Scientist: The surface this binder covers combines a helix face, neighbouring strands and the loops around them. It belongs to molybdopterin-guanine dinucleotide biosynthesis protein B from Paenibacillaceae.

The target sequence is: MEPRDMNIPSGAPSFVPAVPVLQIIGYKNSGKTALVCRLIAALTAEGLRVGSAKHDAHDFRLDDLGTDSEKHLSHGAVETVLTSSTATRSMRKSSTSLDDIARQLVGKVDILIAEGFKSARHPKIALIRHDGDMEALPAQAANIRLWISWEKPVGRTSPPTLWLKHEDSVLEAAVSLARSLL

The starting minibinder, 70 residues long, is: MSRRERERARNRRYRRLLRASIRKLGAIMRRQARDIAANAGGPDAAGDTENLEAVSEFRQSLVAELRAIP

A model of the two together, with the target as the first chain:
């Protein structure tokens, strides 16, 4: 029997088994998390099932020290599942690409909002503080659909740049872009 | 439901969502235009105007997308 990985074999029906992804990127302290949270809340309020993912370039613990599930991990389990009647936490000792996360969420969410993952090629909203960020980012990040700037914009851009001062238009544009991917 | 019926249902929902976004951005733009007029000559006036124009461009891209739905 062929493995049930999340990849579609060549010649399958035209449907790709991955959820749509919208990325929020930007430099450290650029407001990514705040925008991601507001976007998740707005999409959830519209009745969508929203997944999220965050790339963290630094080490992090999979579980709190001293818990039973942490002890399983520290004794060599490569993946530990903690589950109750209402919640599940999966803790795995491996990296997972954004594309694989989107494939694994098929059937579970309608859309994936991803914080970071700059090198991935999904549609992106890019937060900047300074004009220089706008010049450097296209060399490192593909598929930017909207710029959001902390500083007042100084001219026309393509794609357009919104000023973060105007939070309602920023949020509505982000929601609209997310909807366009469904 | 057939594949074609699912596609038509998706397009109807997508049209509805785009119209809602276009309407909401329109209301936001009208408020922002009133605020710009009320604060003419202020330190943010040029930046507010550039922002309003960018919102207008984004909204027009949604209008174009709506017109392109089968």
């Amino acid at each position: 029997m062929e493995p049930r990985d999340m990849n579609i074999p060549s010649g399958a029906p035209s449907f790709v088994p991955a959820v749509p992804v919208l990325q929020i990127i930007g430099y450290k302290n650029s407001g990514k998390t705040a925008l991601v949270c507001r976007l998740i809340a707005a999409l959830t309020a519209e009745g969508l099932r929203v997944g999220s993912a965050k790339h963290d370039a630094h080490d992090f613990r999979l579980d709190d020290l001293g818990t039973d599930s942490e002890k399983h991990l520290s004794h060599g389990a490569v993946e530990t599942v903690l589950t109750s009647s209402t919640a599940t936490r999966s803790m795995r000792k491996s990296s997972t690409s954004l594309d694989d996360i989107a494939r694994q969420l098929v059937g579970k969410v309608d859309i994936l909002i991803a914080e970071g993952f700059k090198s991935a090629r999904h549609p992106k909203i890019a937060l900047i503080r300074h004009d220089g960020d706008m010049e450097a980012l296209p060399a490192q990040a593909a598929n930017i659909r909207l710029w959001i700037s902390w500083e007042k914009p100084v001219g026309r851009t393509s794609p357009p740049t919104l000023w973060l001062k105007h939070e309602d238009s920023v949020l509505e544009a982000a929601v609209s872009l997310a909807r366009s991917l469904l | 439901m057939s594949r074609r019926e699912r596609e038509r249902a998706r397009n109807r929902r997508y049209r509805r969502l785009l119209r809602a976004s276009i309407r909401k951005l329109g209301a936001i733009m009208r408020r922002q235009a009133r605020d710009i007029a009320a604060n003419a000559g202020g330190p943010d006036a040029a930046g507010d105007t550039e922002n309003l124009e960018a919102v207008s461009e984004f909204r027009q891209s949604l209008v174009a997308e709506l017109r392109a739905i089968p």

How do they meet?

Colleague: Binder helix 1 runs along the target's helix from D168 to S180, while helix 2 covers the target's strand residues L162 and W163 and nearby loops. All structures and binding changes here are computed, and none has been checked by measurement.

Scientist: Each step is compared with the running best, and swap positions always refer to the binder. What does E to M at position 65 do?

Colleague: It is predicted to improve binding and joins the running best. Both side chains only graze target S180, so local contacts don't explain the gain, though binder L17 now rests against target L182.

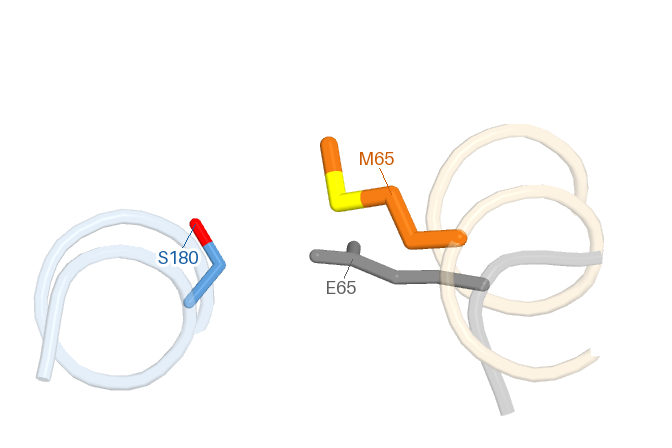
E to M at position 65 near target S180, with the old side chain gray, the new one orange and target residues blue. Each close-up shows one of several predicted models, with close polar atoms joined by dashes; only those that persist from model to model count as bonds in the text.

Scientist: What about R to F at position 10 with Q to V at position 32?

Colleague: The pair is predicted to impair binding and is dropped. Position 10 skims target L182 either way, while valine loses glutamine's hydrogen bond to target S169. That loss may outweigh new contacts elsewhere with target H166 and S180, but neither swap is isolated.

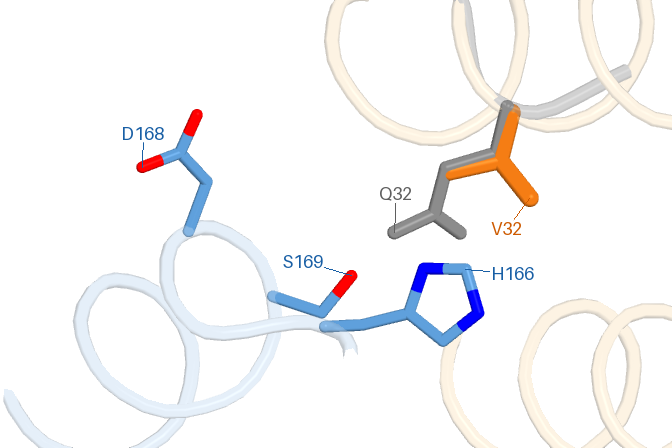
Q to V at position 32, with target H166, D168 and S169.

Scientist: And Q to N at position 32?

Colleague: This is predicted to be neutral, so glutamine stays. The shorter amide still hydrogen-bonds to target S169, suggesting some freedom in side-chain length.

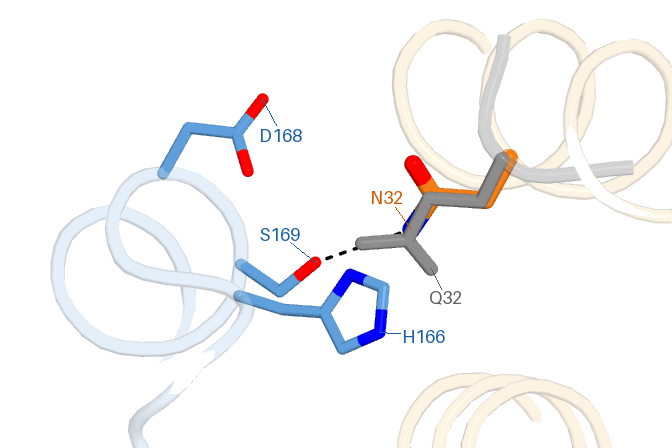
Q to N at position 32, with target H166, D168 and S169.

Scientist: How does K to Y at position 24 fare?

Colleague: The design is far less likely to bind, by the model, and lysine stays. It lies against target E172, albeit near the positive R179. The variant cannot be placed reliably, but a rigid, uncharged ring may suit that acidic neighbour poorly.

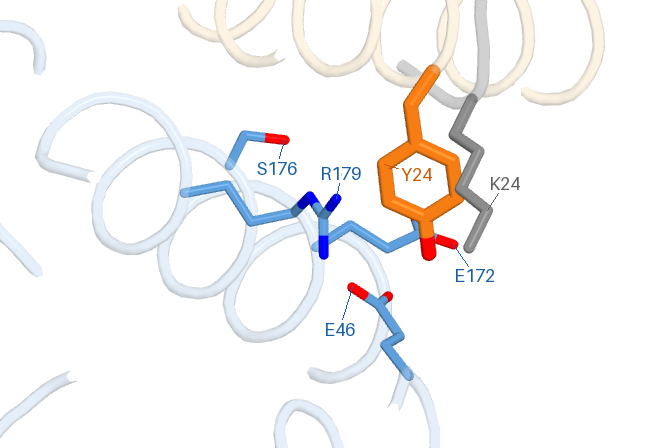
K to Y at position 24, with target E46, E172, S176 and R179.

Scientist: Take A to L at position 20 with E to A at position 50.

Colleague: Together they are predicted to be beneficial, and both enter the running best. Leucine settles against target R179, which alanine hardly reached. Position 50 gives up target G155 but keeps P153, and binder A54 gains contact with target P160 and T161. Added nonpolar contact may help, though the credit cannot be divided.

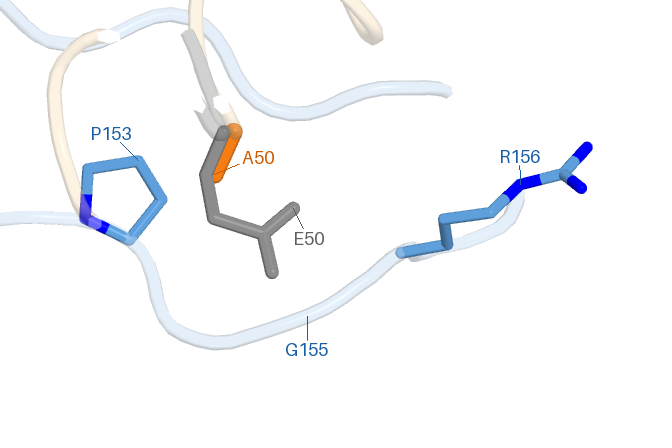
E to A at position 50, with target P153, G155 and R156.

Scientist: What happens with D to P at position 48?

Colleague: It is predicted to impair binding severely and is discarded. Aspartate forms a salt bridge with target K165 and a hydrogen bond with H166. No dependable arrangement emerges for proline, which presumably forfeits both and strains helix 2.

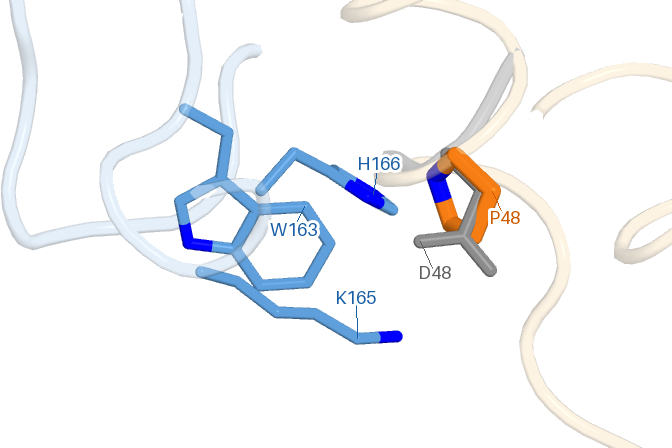
D to P at position 48, laid onto the earlier design's pose, with target W163, K165 and H166.

Scientist: And S to N at position 21 with A to K at position 54?

Colleague: By the model, this variant is much less likely to bind, so neither swap is kept. Serine hydrogen-bonds to target S176 and R179, and alanine nestles against target P160 and T161. Either larger replacement could crowd its site, but the variant's placement is too uncertain to tell.

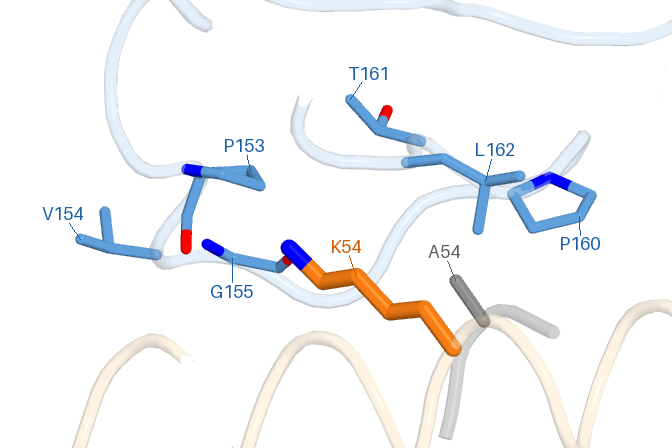
A to K at position 54, with target P153 to G155 and P160 to L162.

Scientist: What about K to R at position 24?

Colleague: Predicted binding holds level, and lysine remains. Arginine keeps the contact with target E172 and adds a salt bridge to E46, while still facing R179's like charge. Given the tyrosine result, a flexible, positive side chain seems to suit this spot.

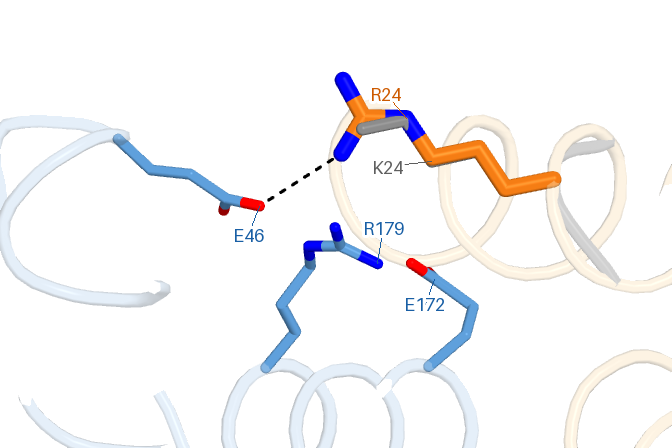
K to R at position 24, with target E46, E172 and R179.

Scientist: How about P to E at position 43 with N to H at position 51?

Colleague: The step is predicted to be neutral and isn't carried forward. Position 43 bonds to target K152 through its backbone either way. Histidine preserves asparagine's hydrogen bond to the target's W163 backbone, adds one to S169 and touches L162. Binder I28 and R31 lose target D168, perhaps offsetting those gains.

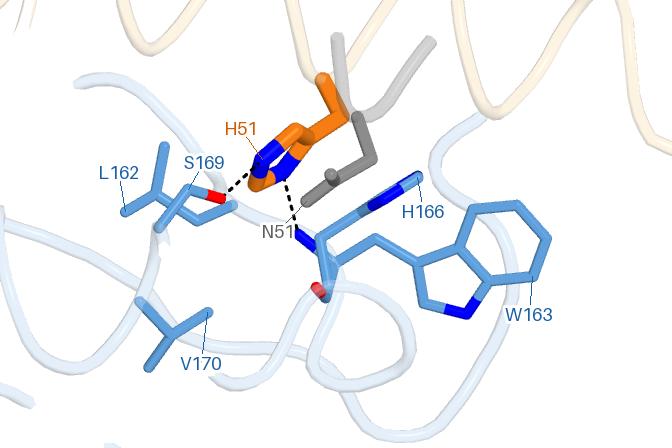
N to H at position 51, with target L162, W163, H166, S169 and V170.

Scientist: Consider R to E at position 31 with E to K at position 57.

Colleague: These are predicted to be strongly deleterious and are left behind. The binder sits differently, with position 31 trading its salt bridge to target D168 for a hydrogen bond to H166. Position 57 loses its light contact with target R156, T157 and P160. Repulsion from target D168 or R156 could contribute.

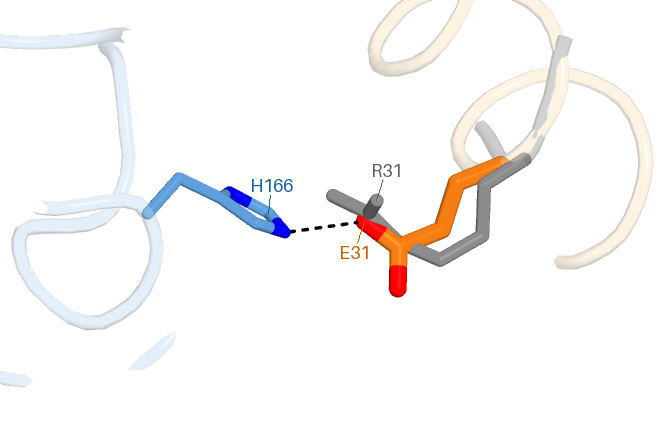
R to E at position 31 near target H166, with the old binder laid onto the new pose.

Scientist: What does N to V at position 51 do?

Colleague: It makes binding far less likely, by the model, and is rejected. Asparagine lies against target W163 and H166 and bonds to the W163 backbone. The variant has no trustworthy placement. Valine branches close to its backbone, which may fit badly in this helical site.

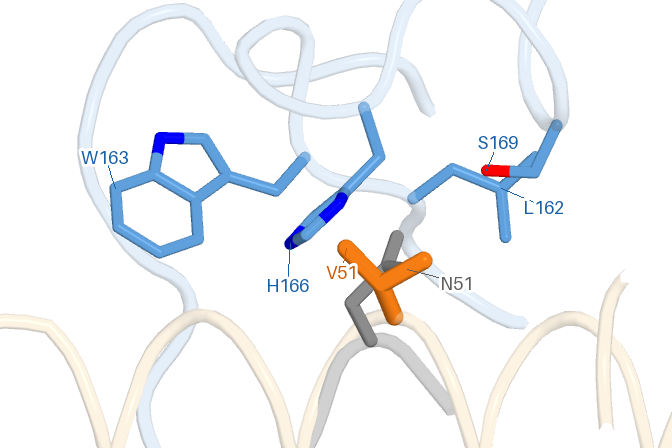
N to V at position 51, laid onto the earlier design's pose, with target L162, W163, H166 and S169.

Scientist: And G to W at position 47 with D to Y at position 48?

Colleague: They are predicted to impair binding greatly, so the running best stands. Tryptophan spreads over target K152, P153, W163 and H166, where glycine made little contact, but tyrosine loses aspartate's links to K165 and H166. Helix 1 also loses contacts with target D168 and S169. Alongside the proline result, this suggests binder D48 matters, although tryptophan's bulk may share the blame.

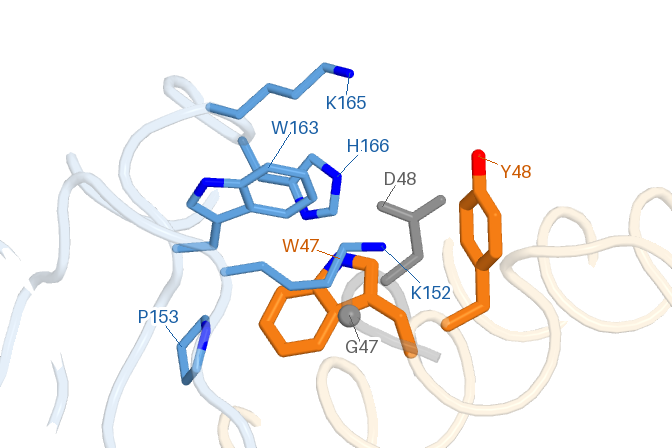
G to W at position 47 and D to Y at position 48, with target K152, P153, W163, K165 and H166.

Scientist: What of Y to K at position 14 with Q to E at position 32?

Colleague: The model finds binding about as likely, and neither is adopted. Lysine loses tyrosine's contact and hydrogen bond with target S180 and merely brushes L182. Glutamate retains the hydrogen bond to target S169, and binder N51 gains one there, possibly compensating.

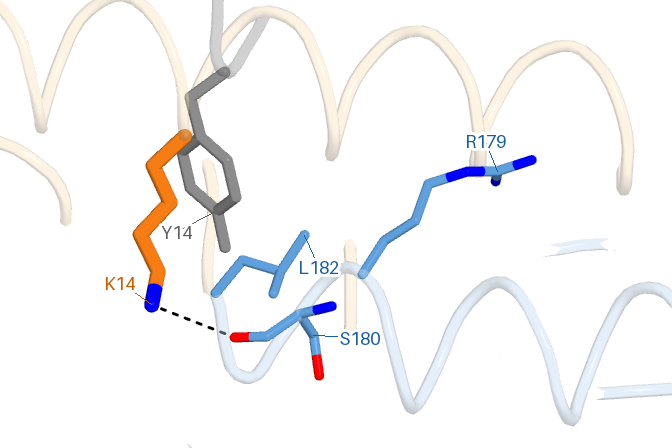
Y to K at position 14, with target R179, S180 and L182.

Scientist: And R to M at position 31?

Colleague: The prediction is neutral, and arginine stays. Methionine makes no lasting target contact, so the salt bridge to target D168 appears dispensable. Its loss alone therefore probably doesn't explain the earlier result with reversed charges.

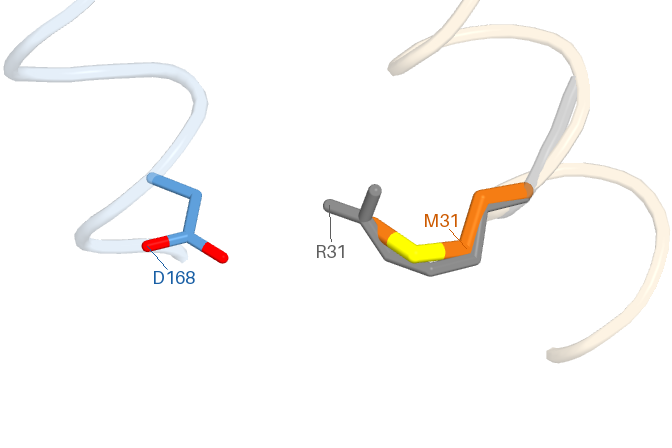
R to M at position 31, with target D168.

Scientist: How does N to T at position 51 fare?

Colleague: It is predicted to be highly deleterious and is set aside. The model cannot settle on a complex, leaving asparagine's contacts with target W163 and H166 without a clear replacement. Threonine is polar but branched like valine, which points toward shape as the problem.

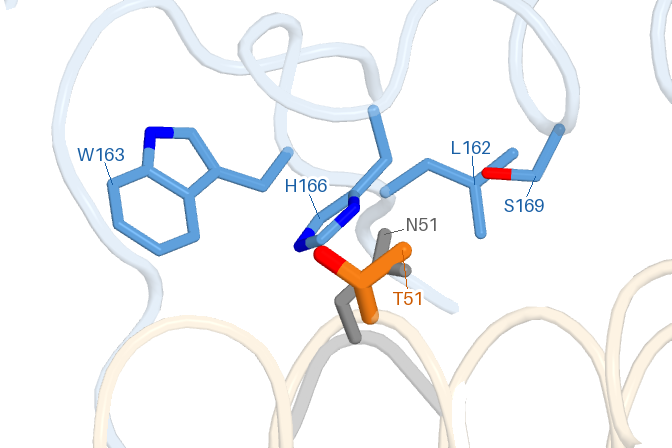
N to T at position 51, laid onto the earlier design's pose, with target L162, W163, H166 and S169.

Scientist: What about N to H at position 51 with A to S at position 54?

Colleague: Predicted binding is essentially unchanged, and so is the running best. Histidine again keeps the bond to target W163 and adds one to S169. Serine retains alanine's contacts and hydrogen-bonds to the target's T161 backbone, while binder I28 loses target D168. Extra hydrogen bonds need not pay, since polar groups give up water to form them.

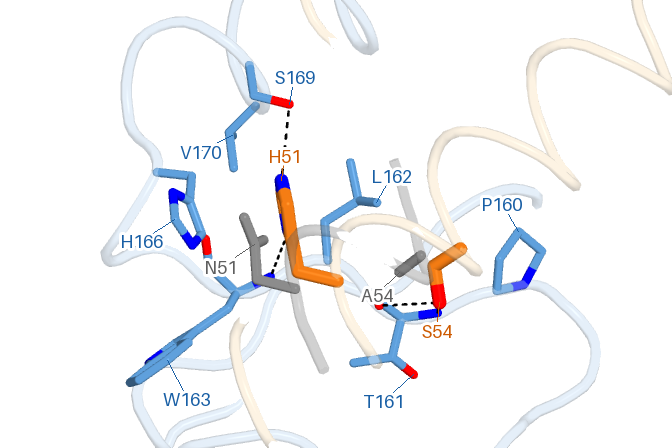
N to H at position 51 and A to S at position 54, with target P160 to W163, H166, S169 and V170.

Scientist: And A to L at position 50 with N to F at position 51?

Colleague: This pair is predicted to be neutral and isn't retained. Leucine extends beyond target P153 to V154, G155 and R156. Phenylalanine lacks the backbone hydrogen bond but lies against target L162, W163, H166 and S169, so broader contact may substitute. Binder L25 shifts from target E172 to A173 and S176, and helix 1 loses target D168.

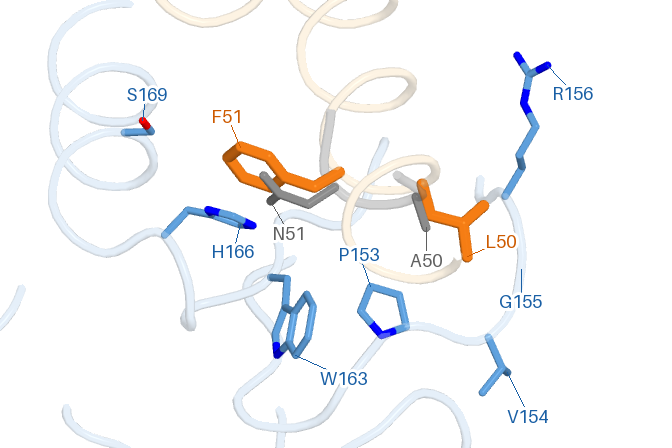
A to L at position 50 and N to F at position 51, with target P153 to R156, W163, H166 and S169.

Scientist: Which design comes out best overall?

Colleague: The one combining E to M at position 65, A to L at position 20 and E to A at position 50. By the model, it is far more likely to bind than the start.

Its sequence is: MSRRERERARNRRYRRLLRLSIRKLGAIMRRQARDIAANAGGPDAAGDTANLEAVSEFRQSLVAMLRAIP

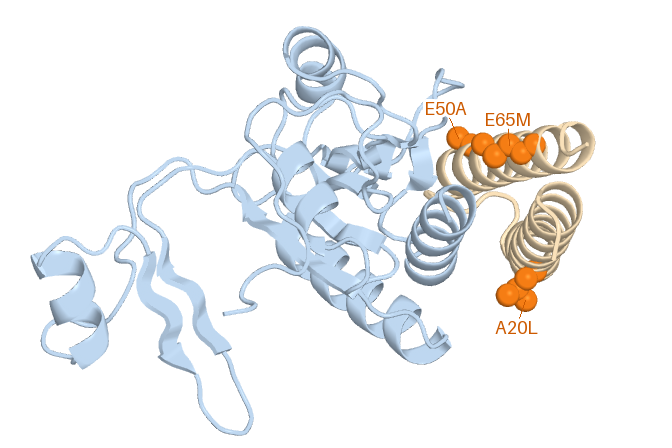
The whole final complex, with the target pale blue, the binder pale orange and side chains differing from the start as orange spheres.

Scientist: So what does this target want from a binder?

Colleague: On helix 2, the predictions favor aspartate at position 48, facing target K165 and H166, and asparagine at 51, against target W163, with histidine or phenylalanine tolerated there in paired swaps. On helix 1, they favor lysine or arginine at 24 and apparently a hydrogen-bonding partner for target S169 at 32. They also favor methionine at 65, leucine at 20 together with alanine at 50, and probably small residues at 21 and 54. Binder D44 supplies salt bridges, and I28 and F58 nonpolar contact, though none is varied.

The predictions argue against valine or threonine at 51, proline at 48, tyrosine at 24, bulky aromatics at 47 and 48 together, and reversing the charges at both 31 and 57.